Interviewer: The target is a helix-turn-helix domain-containing protein from Lactobacillaceae, and the site is mostly helical.

Target sequence: MDDAEKYLRTRSQQDPEFASDYKQAKLNQQLGYAVWQLRNDMGLSVKDFAVKIGQTEQEVSAMEDGSKELTVKELAQIAEKTQRKINFQFS

Starting nanobody, numbered sequentially: QVQLQESGGGLVQAGGSLRLSCKASGITLHIFTMTWYRQAPGKERELVALILSLGRTDTVDSVKGRFTISRDNVQNTVYLEMNNLKPEDTAVYYCNARRLLTGAEYWGQGTQVTVSS

Predicted starting complex, target first:
Amino acid sequence: MDDAEKYLRTRSQQDPEFASDYKQAKLNQQLGYAVWQLRNDMGLSVKDFAVKIGQTEQEVSAMEDGSKELTVKELAQIAEKTQRKINFQFS
Amino acid sequence: QVQLQESGGGLVQAGGSLRLSCKASGITLHIFTMTWYRQAPGKERELVALILSLGRTDTVDSVKGRFTISRDNVQNTVYLEMNNLKPEDTAVYYCNARRLLTGAEYWGQGTQVTVSS
Repeated sequence: MDDAEKYLRTRSQQDPEFASDYKQAKLNQQLGYAVWQLRNDMGLSVKDFAVKIGQTEQEVSAMEDGSKELTVKELAQIAEKTQRKINFQFS
Repeated sequence: QVQLQESGGGLVQAGGSLRLSCKASGITLHIFTMTWYRQAPGKERELVALILSLGRTDTVDSVKGRFTISRDNVQNTVYLEMNNLKPEDTAVYYCNARRLLTGAEYWGQGTQVTVSS
């Protein structure tokens, strides 16, 4: 675990708002990676994927890089347009 | 090509102020944790301040209230505003970008800050 990771974990233990933002950023990036994987599994460019799901290239890029907080509605729309199922679990 | 370019360092009297800049190319800042580190002669590199991908900032206790990190997404630049500088702040300051989940990491070349008493 590098110095930045250690710092972030320590600060998260001390400050609930910091922890919330850190967890949200992590989740956004996890979901973005899942969208990226879906697009690559389908062999589509960002442009072609954007057309397929009815979004702009800018929106797709924001999803994939984790800069956008994806809603459950948006995930459901992606699943519908790509004919995939979503599975969630809490661990 | 990912590049981080620091600027704004220099020589300043104790009590003075400087603003460091870190201009990024080849990445978009808001998917990275952006961190300023510093390394004084004979010391290990230490974290000074960071800004999370969603914009929350934090600074270490030794510079709290004196240093402020900020980000300009239009200019793709991270700043470190340093006020009330002390000789112990003398160091080479480095900009760092790290992706949360993959650990991909990029460093700038560093900029020297020297605070005279």

Designer: Every structure and binding effect here is computed, not measured. Each design alters the template, the best nanobody so far. Changed residues are always the binder's, and the residues they touch are the target's.

Interviewer: What about His30 to Ser in CDR1, with Leu52 to Phe in CDR2?

Designer: His30 touches Ser67; Leu52 meets Phe18 and Tyr22. Predicted binding is about unchanged, so the template stays. Phe52 adds Leu8 while Ser30 only grazes Ser67, perhaps an even trade.

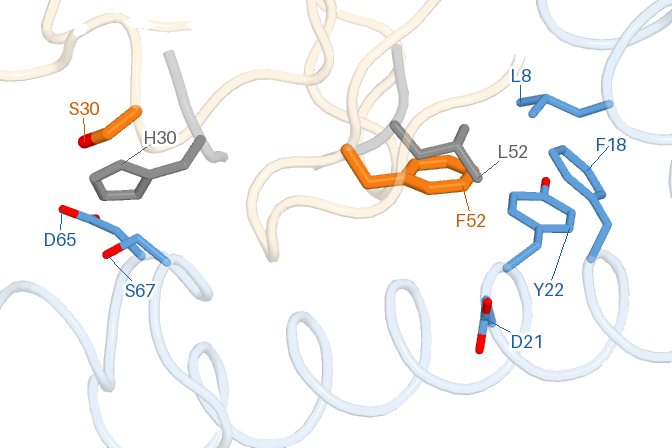
Leu52 to Phe and His30 to Ser (old gray, new orange) near target Phe18, Tyr22 and Ser67 (blue). The close-ups each come from a single predicted structure, whose polar contacts are dashed; the discussion ignores those that don't recur across predictions.

Interviewer: Asp58 to Arg in CDR2, with Arg98 to Leu in CDR3?

Designer: Asp58 hydrogen-bonds to Tyr7, touches Phe18 and salt-bridges Arg11; Arg98 pairs with Asp2. Predicted affinity decreases. No reliable pose emerges, but removing both charge pairs is a plausible cause.

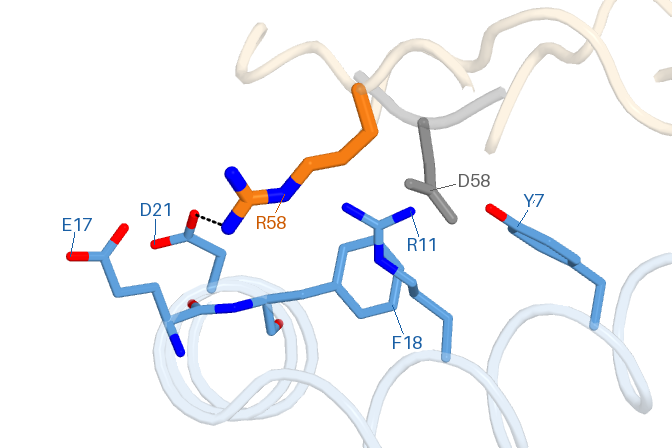
Asp58 to Arg near target Tyr7 and Arg11.

Interviewer: Asp58 to Tyr, with Leu101 to Ile?

Designer: Asp58 holds Tyr7 and Arg11; CDR3's Leu101 meets Gln29 and Gln30. This underperforms in silico. Placement is uncertain, though tyrosine cannot supply the salt bridge.

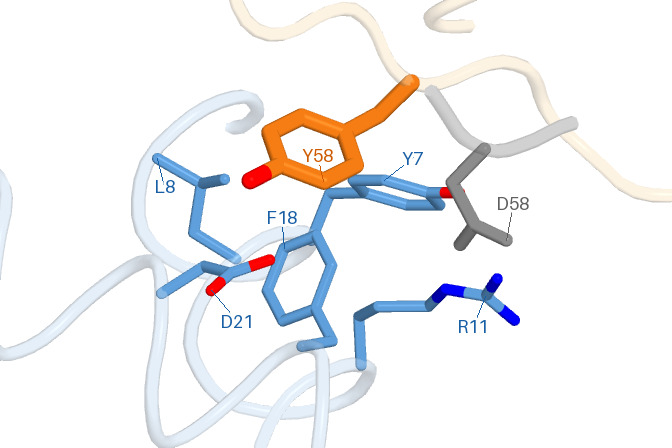
Asp58 to Tyr near target Tyr7 and Arg11.

Interviewer: Leu54 to Asn, with Leu100 to Phe?

Designer: CDR2's Leu54 touches Gln24 and Ala25; CDR3's Leu100 contacts Tyr22, Ala25, Lys26 and Gln29. A predicted gain makes this the template. Asn54 hydrogen-bonds to Asp21's backbone, Phe100 lies against Lys26 and Gln30, and binder Ser53 bonds to Gln29. Either change could be responsible.

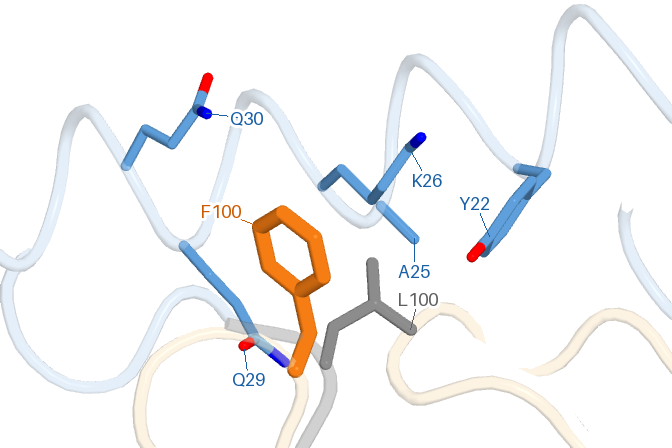
Leu100 to Phe near target Lys26 and Gln30.

Interviewer: Asp58 to Asn, with Leu101 to Ile?

Designer: Asp58 pairs with Arg11; Leu101 now touches Gln29, Gln30 and Tyr33. Predicted binding is much weaker. The pose is unresolved; asparagine keeps aspartate's size, so charge may matter, although Ile101 could contribute.

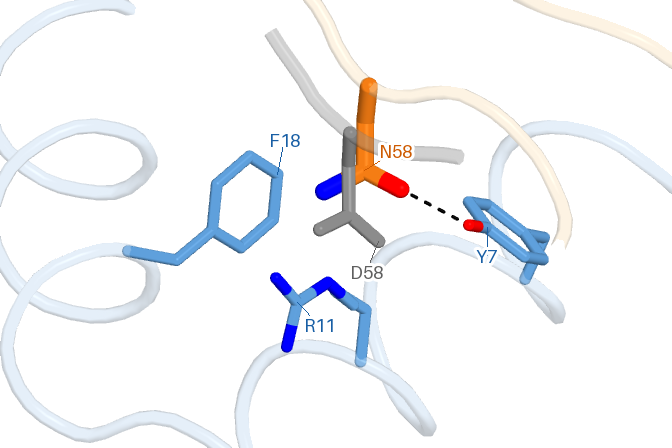
Asp58 to Asn near target Tyr7 and Arg11.

Interviewer: Ile31 to Val, with Leu52 to Phe?

Designer: CDR1's Ile31 touches Asp65 and bonds to Gln29 through its backbone; Leu52 meets Leu8, Phe18 and Tyr22. The predicted loss is large. No dependable pose explains it, and Phe52 is tolerated in the earlier pairing.

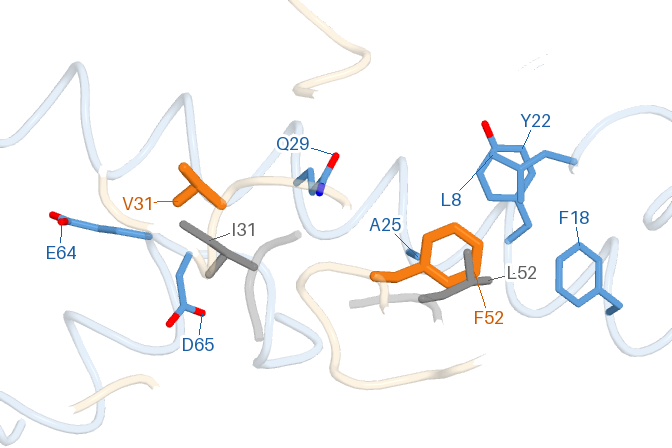
Leu52 to Phe and Ile31 to Val near target Phe18, Tyr22 and Asp65.

Interviewer: Arg99 to Leu, with Phe100 to Gln?

Designer: In CDR3, Arg99 brushes Gln29 and Asp65, while Phe100 meets Lys26 and Gln30. Predicted affinity decreases. Gln100 keeps only Lys26 and binder Leu101 leaves Gln29, suggesting poorer packing.

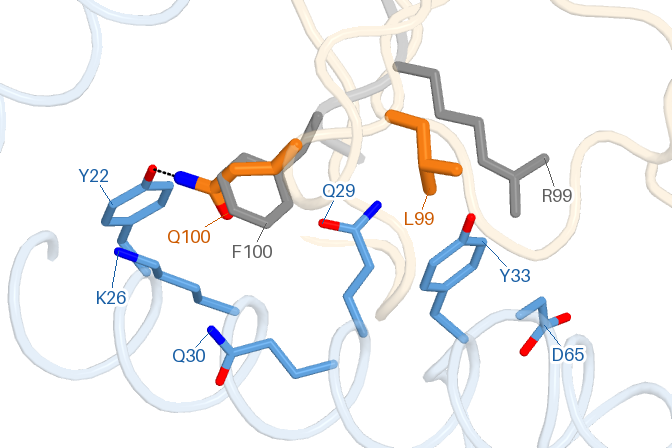
Phe100 to Gln and Arg99 to Leu near target Lys26, Gln29 and Gln30.

Interviewer: Asp58 to Glu, with Leu101 to Arg?

Designer: Asp58 holds Tyr7 and Arg11; Leu101 meets Gln29, Gln30 and Tyr33. This underperforms badly in silico, without a trustworthy pose. Glutamate keeps the charge, so its extra length or Arg101 may be responsible.

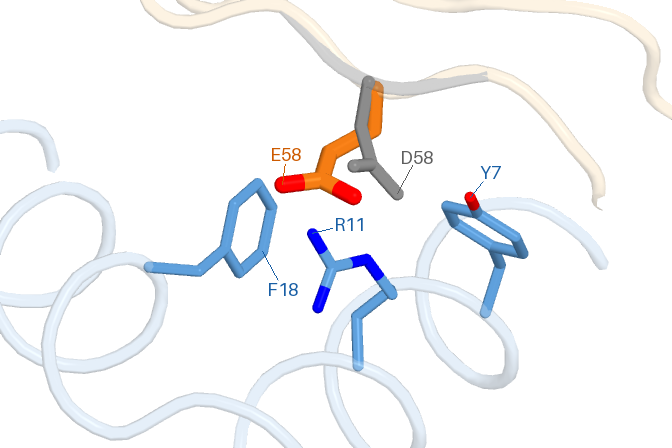
Asp58 to Glu, overlaid on the earlier pose, near target Tyr7 and Arg11.

Interviewer: Ile31 to Lys, with Thr57 to Trp?

Designer: Ile31 contacts Gln29 and Asp65; CDR2's Thr57 grazes Phe18. Predicted binding holds level, and the template stays. Lys31 still touches Asp65 and Trp57 finds no steady partner, which may explain the tolerance.

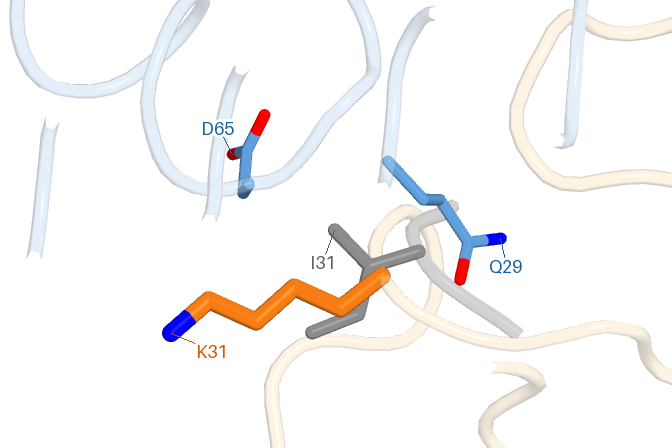
Ile31 to Lys near target Gln29 and Asp65.

Interviewer: Asn54 to Ser, with Arg98 to Phe?

Designer: Asn54 bonds to Asp21's backbone; Arg98 pairs with Asp2. Predicted binding is weaker. The geometry is uncertain, but serine may fall short, and phenylalanine offers no charge.

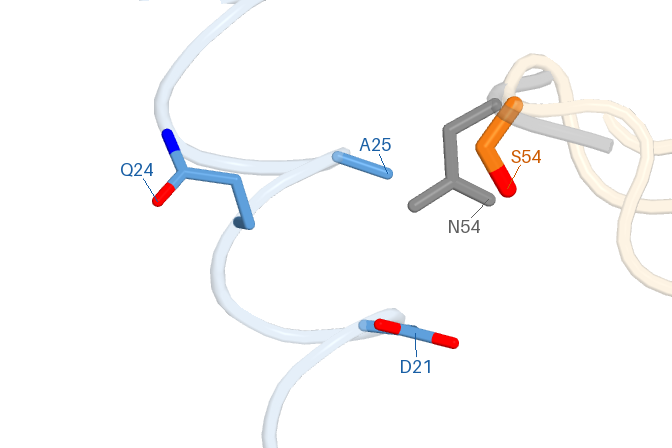
Asn54 to Ser near target Asp21 and Ala25.

Interviewer: Leu29 to Ser, with His30 to Arg?

Designer: In CDR1, Leu29 has no steady partner, and His30 now hydrogen-bonds to Asp65. Predicted affinity increases greatly, and both changes carry forward. Ser29 stays free, Arg30 lies against Tyr33, and binder Phe32 gains Tyr22, Ala25 and Lys26. The benefit may come from the loop resettling to seat that ring.

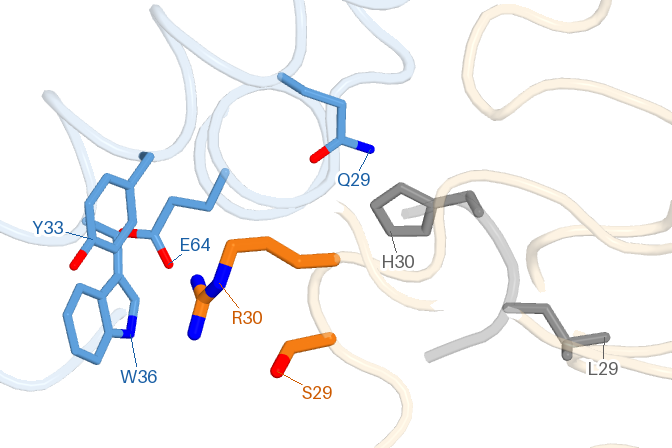
His30 to Arg and Leu29 to Ser near target Tyr33 and Trp36, with the old binder overlaid on the new pose.

Interviewer: Asp58 to Trp, with Thr59 to Phe?

Designer: Both old residues hydrogen-bond to Tyr7, and Asp58 pairs with Arg11. There is a large predicted loss. Trp58 keeps its Tyr7 bond but loses Arg11 and Phe18, while Phe59 disengages, so that bond alone seems insufficient.

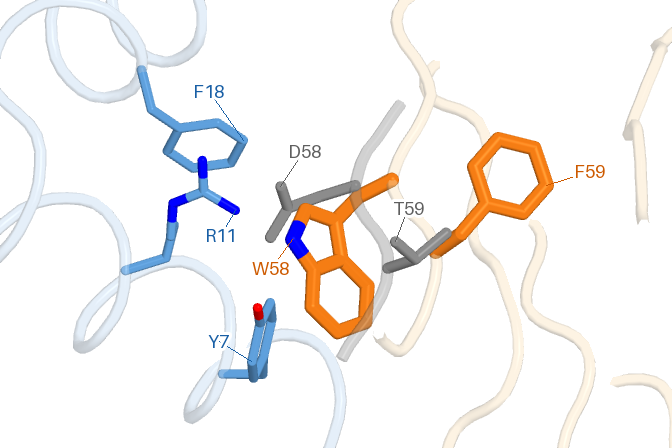
Asp58 to Trp and Thr59 to Phe near target Tyr7 and Arg11.

Interviewer: Arg30 to Asn, with Asp58 to Ile?

Designer: Arg30 touches Tyr33; Asp58 holds Tyr7, Arg11 and Phe18. Predicted binding is far weaker. Asn30 retains Tyr33, and Ile58 touches Tyr7 and Phe18, which points to the missing hydrogen bond and salt bridge.

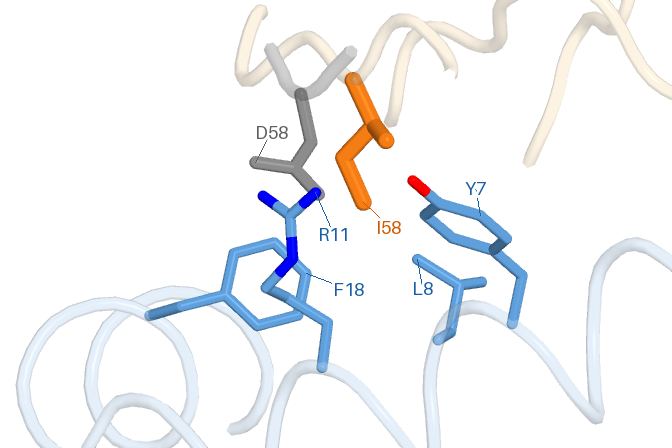
Asp58 to Ile near target Tyr7, Arg11 and Phe18.

Interviewer: Ser53 to Phe, with Arg98 to Ile?

Designer: CDR2's Ser53 bonds to Gln29; Arg98 pairs with Asp2. Predicted affinity decreases sharply. The pose shifts, Ile98 loses Asp2, and Phe53 takes over Tyr22 and Ala25 from binder Phe32, possibly crowding it out.

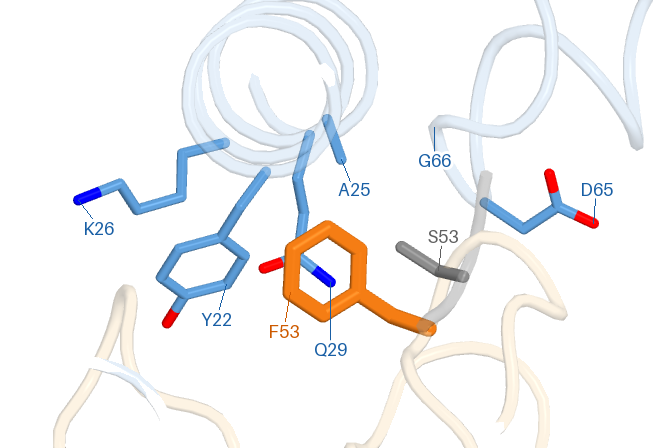
Ser53 to Phe near target Tyr22, Ala25 and Gln29.

Interviewer: Ile31 to Gln, with Arg98 to Asn?

Designer: Ile31 now only brushes Gln29; Arg98 salt-bridges Asp2. The design greatly underperforms in silico. Gln31 contacts Gln29 and Asp65, but Asn98 offers Asp2 just a hydrogen bond, and binder Phe32 loses Tyr22 and Ala25. Those losses probably outweigh the additions.

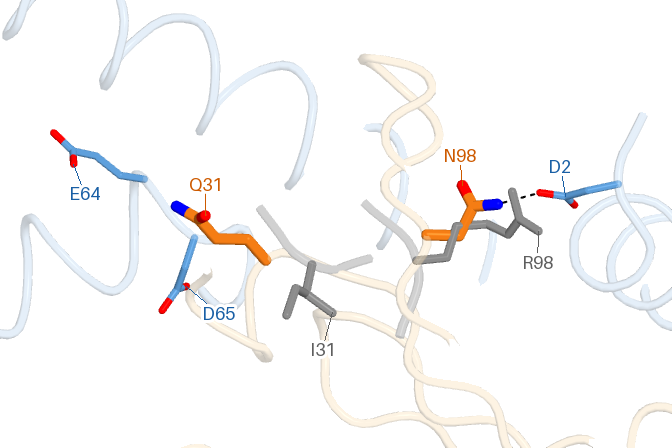
Ile31 to Gln and Arg98 to Asn near target Asp2 and Asp65.

Interviewer: Ser53 to Ala, with Asp58 to Phe?

Designer: Ser53 bonds to Gln29, and Asp58 to Tyr7 and Arg11. A steep predicted loss follows. The arrangement is unclear, but neither new side chain can make those polar links.

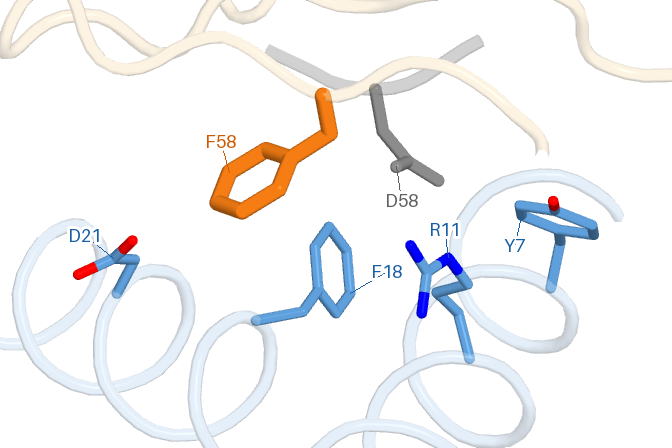
Asp58 to Phe near target Tyr7 and Arg11.

Interviewer: Phe32 to Gln, with Leu50 to Gln?

Designer: CDR1's Phe32 covers Tyr22, Ala25, Lys26 and Gln29; CDR2's Leu50 meets Tyr7 and Leu8. Predicted binding is much weaker, with no settled pose. Polar amides probably suit these largely hydrophobic contacts poorly.

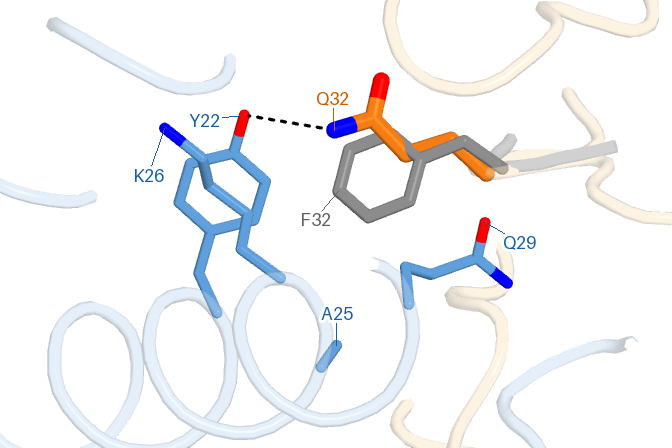
Phe32 to Gln near target Tyr22 and Ala25.

Interviewer: Thr33 to Leu, with Thr102 to Gly?

Designer: CDR1's Thr33 grazes Leu8; CDR3's Thr102 has no steady partner. This outperforms in silico and becomes the template. Leu33 brushes Ala4 and Leu8, and Gly102 brushes Glu5, which explains little. The loops may adjust, since binder Arg30 and Arg99 gain backbone hydrogen bonds to Asp65 and Gln29, respectively.

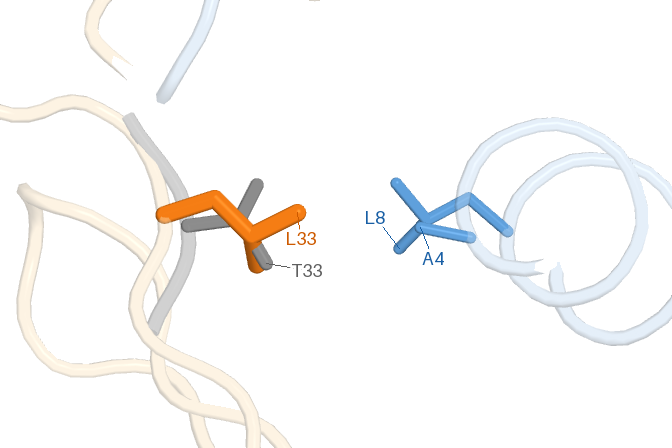
Thr33 to Leu near target Ala4 and Leu8.

Interviewer: Phe100 to Leu, with Leu101 to Phe?

Designer: Phe100 now only skims Gln29, while Leu101 meets Glu5, Leu8 and Tyr22. Predicted affinity is similar, so the template stays. Leu100 touches Lys26 and Gln29, and Phe101 meets Gln29, Gln30 and Tyr33, apparently exchanging one patch for another.

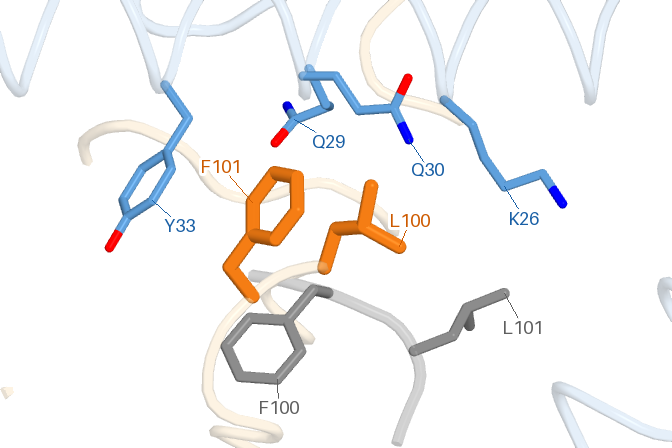
Leu101 to Phe and Phe100 to Leu near target Lys26, Gln29 and Tyr33, with the old binder overlaid on the new pose.

Interviewer: Which design is best overall?

Designer: The one carrying Ser29, Arg30, Leu33, Asn54, Phe100 and Gly102. Its predicted binding is far stronger than the starting nanobody's, and its interface is modelled with confidence.

Final sequence: QVQLQESGGGLVQAGGSLRLSCKASGITSRIFLMTWYRQAPGKERELVALILSNGRTDTVDSVKGRFTISRDNVQNTVYLEMNNLKPEDTAVYYCNARRFLGGAEYWGQGTQVTVSS

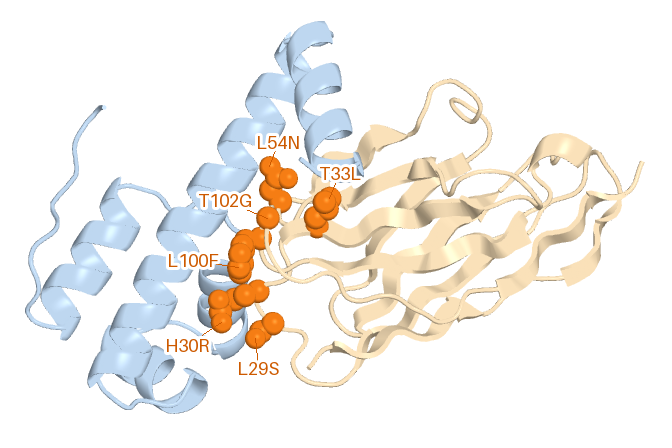
The final complex, with the target pale blue, the binder pale orange and changed side chains as orange spheres.

Interviewer: What does this target want from a binder?

Designer: The predictions favor two charge pairs: binder Asp58 with target Arg11, supported by a hydrogen bond to Tyr7, and binder Arg98 with target Asp2. Every design replacing either underperforms in silico, though always alongside a second change.

They also favor hydrophobic side chains at binder positions 32, 50, 52 and 101, covering target Tyr7, Leu8, Tyr22 and Ala25, and a hydrogen-bonding Asn54 facing target Asp21. In the binder's CDR1, Ser29 with Arg30 appears to help seat Phe32.

They argue against combinations that make binder positions 32 and 50 polar, put bulk at 53, or trade either salt bridge for hydrophobic packing.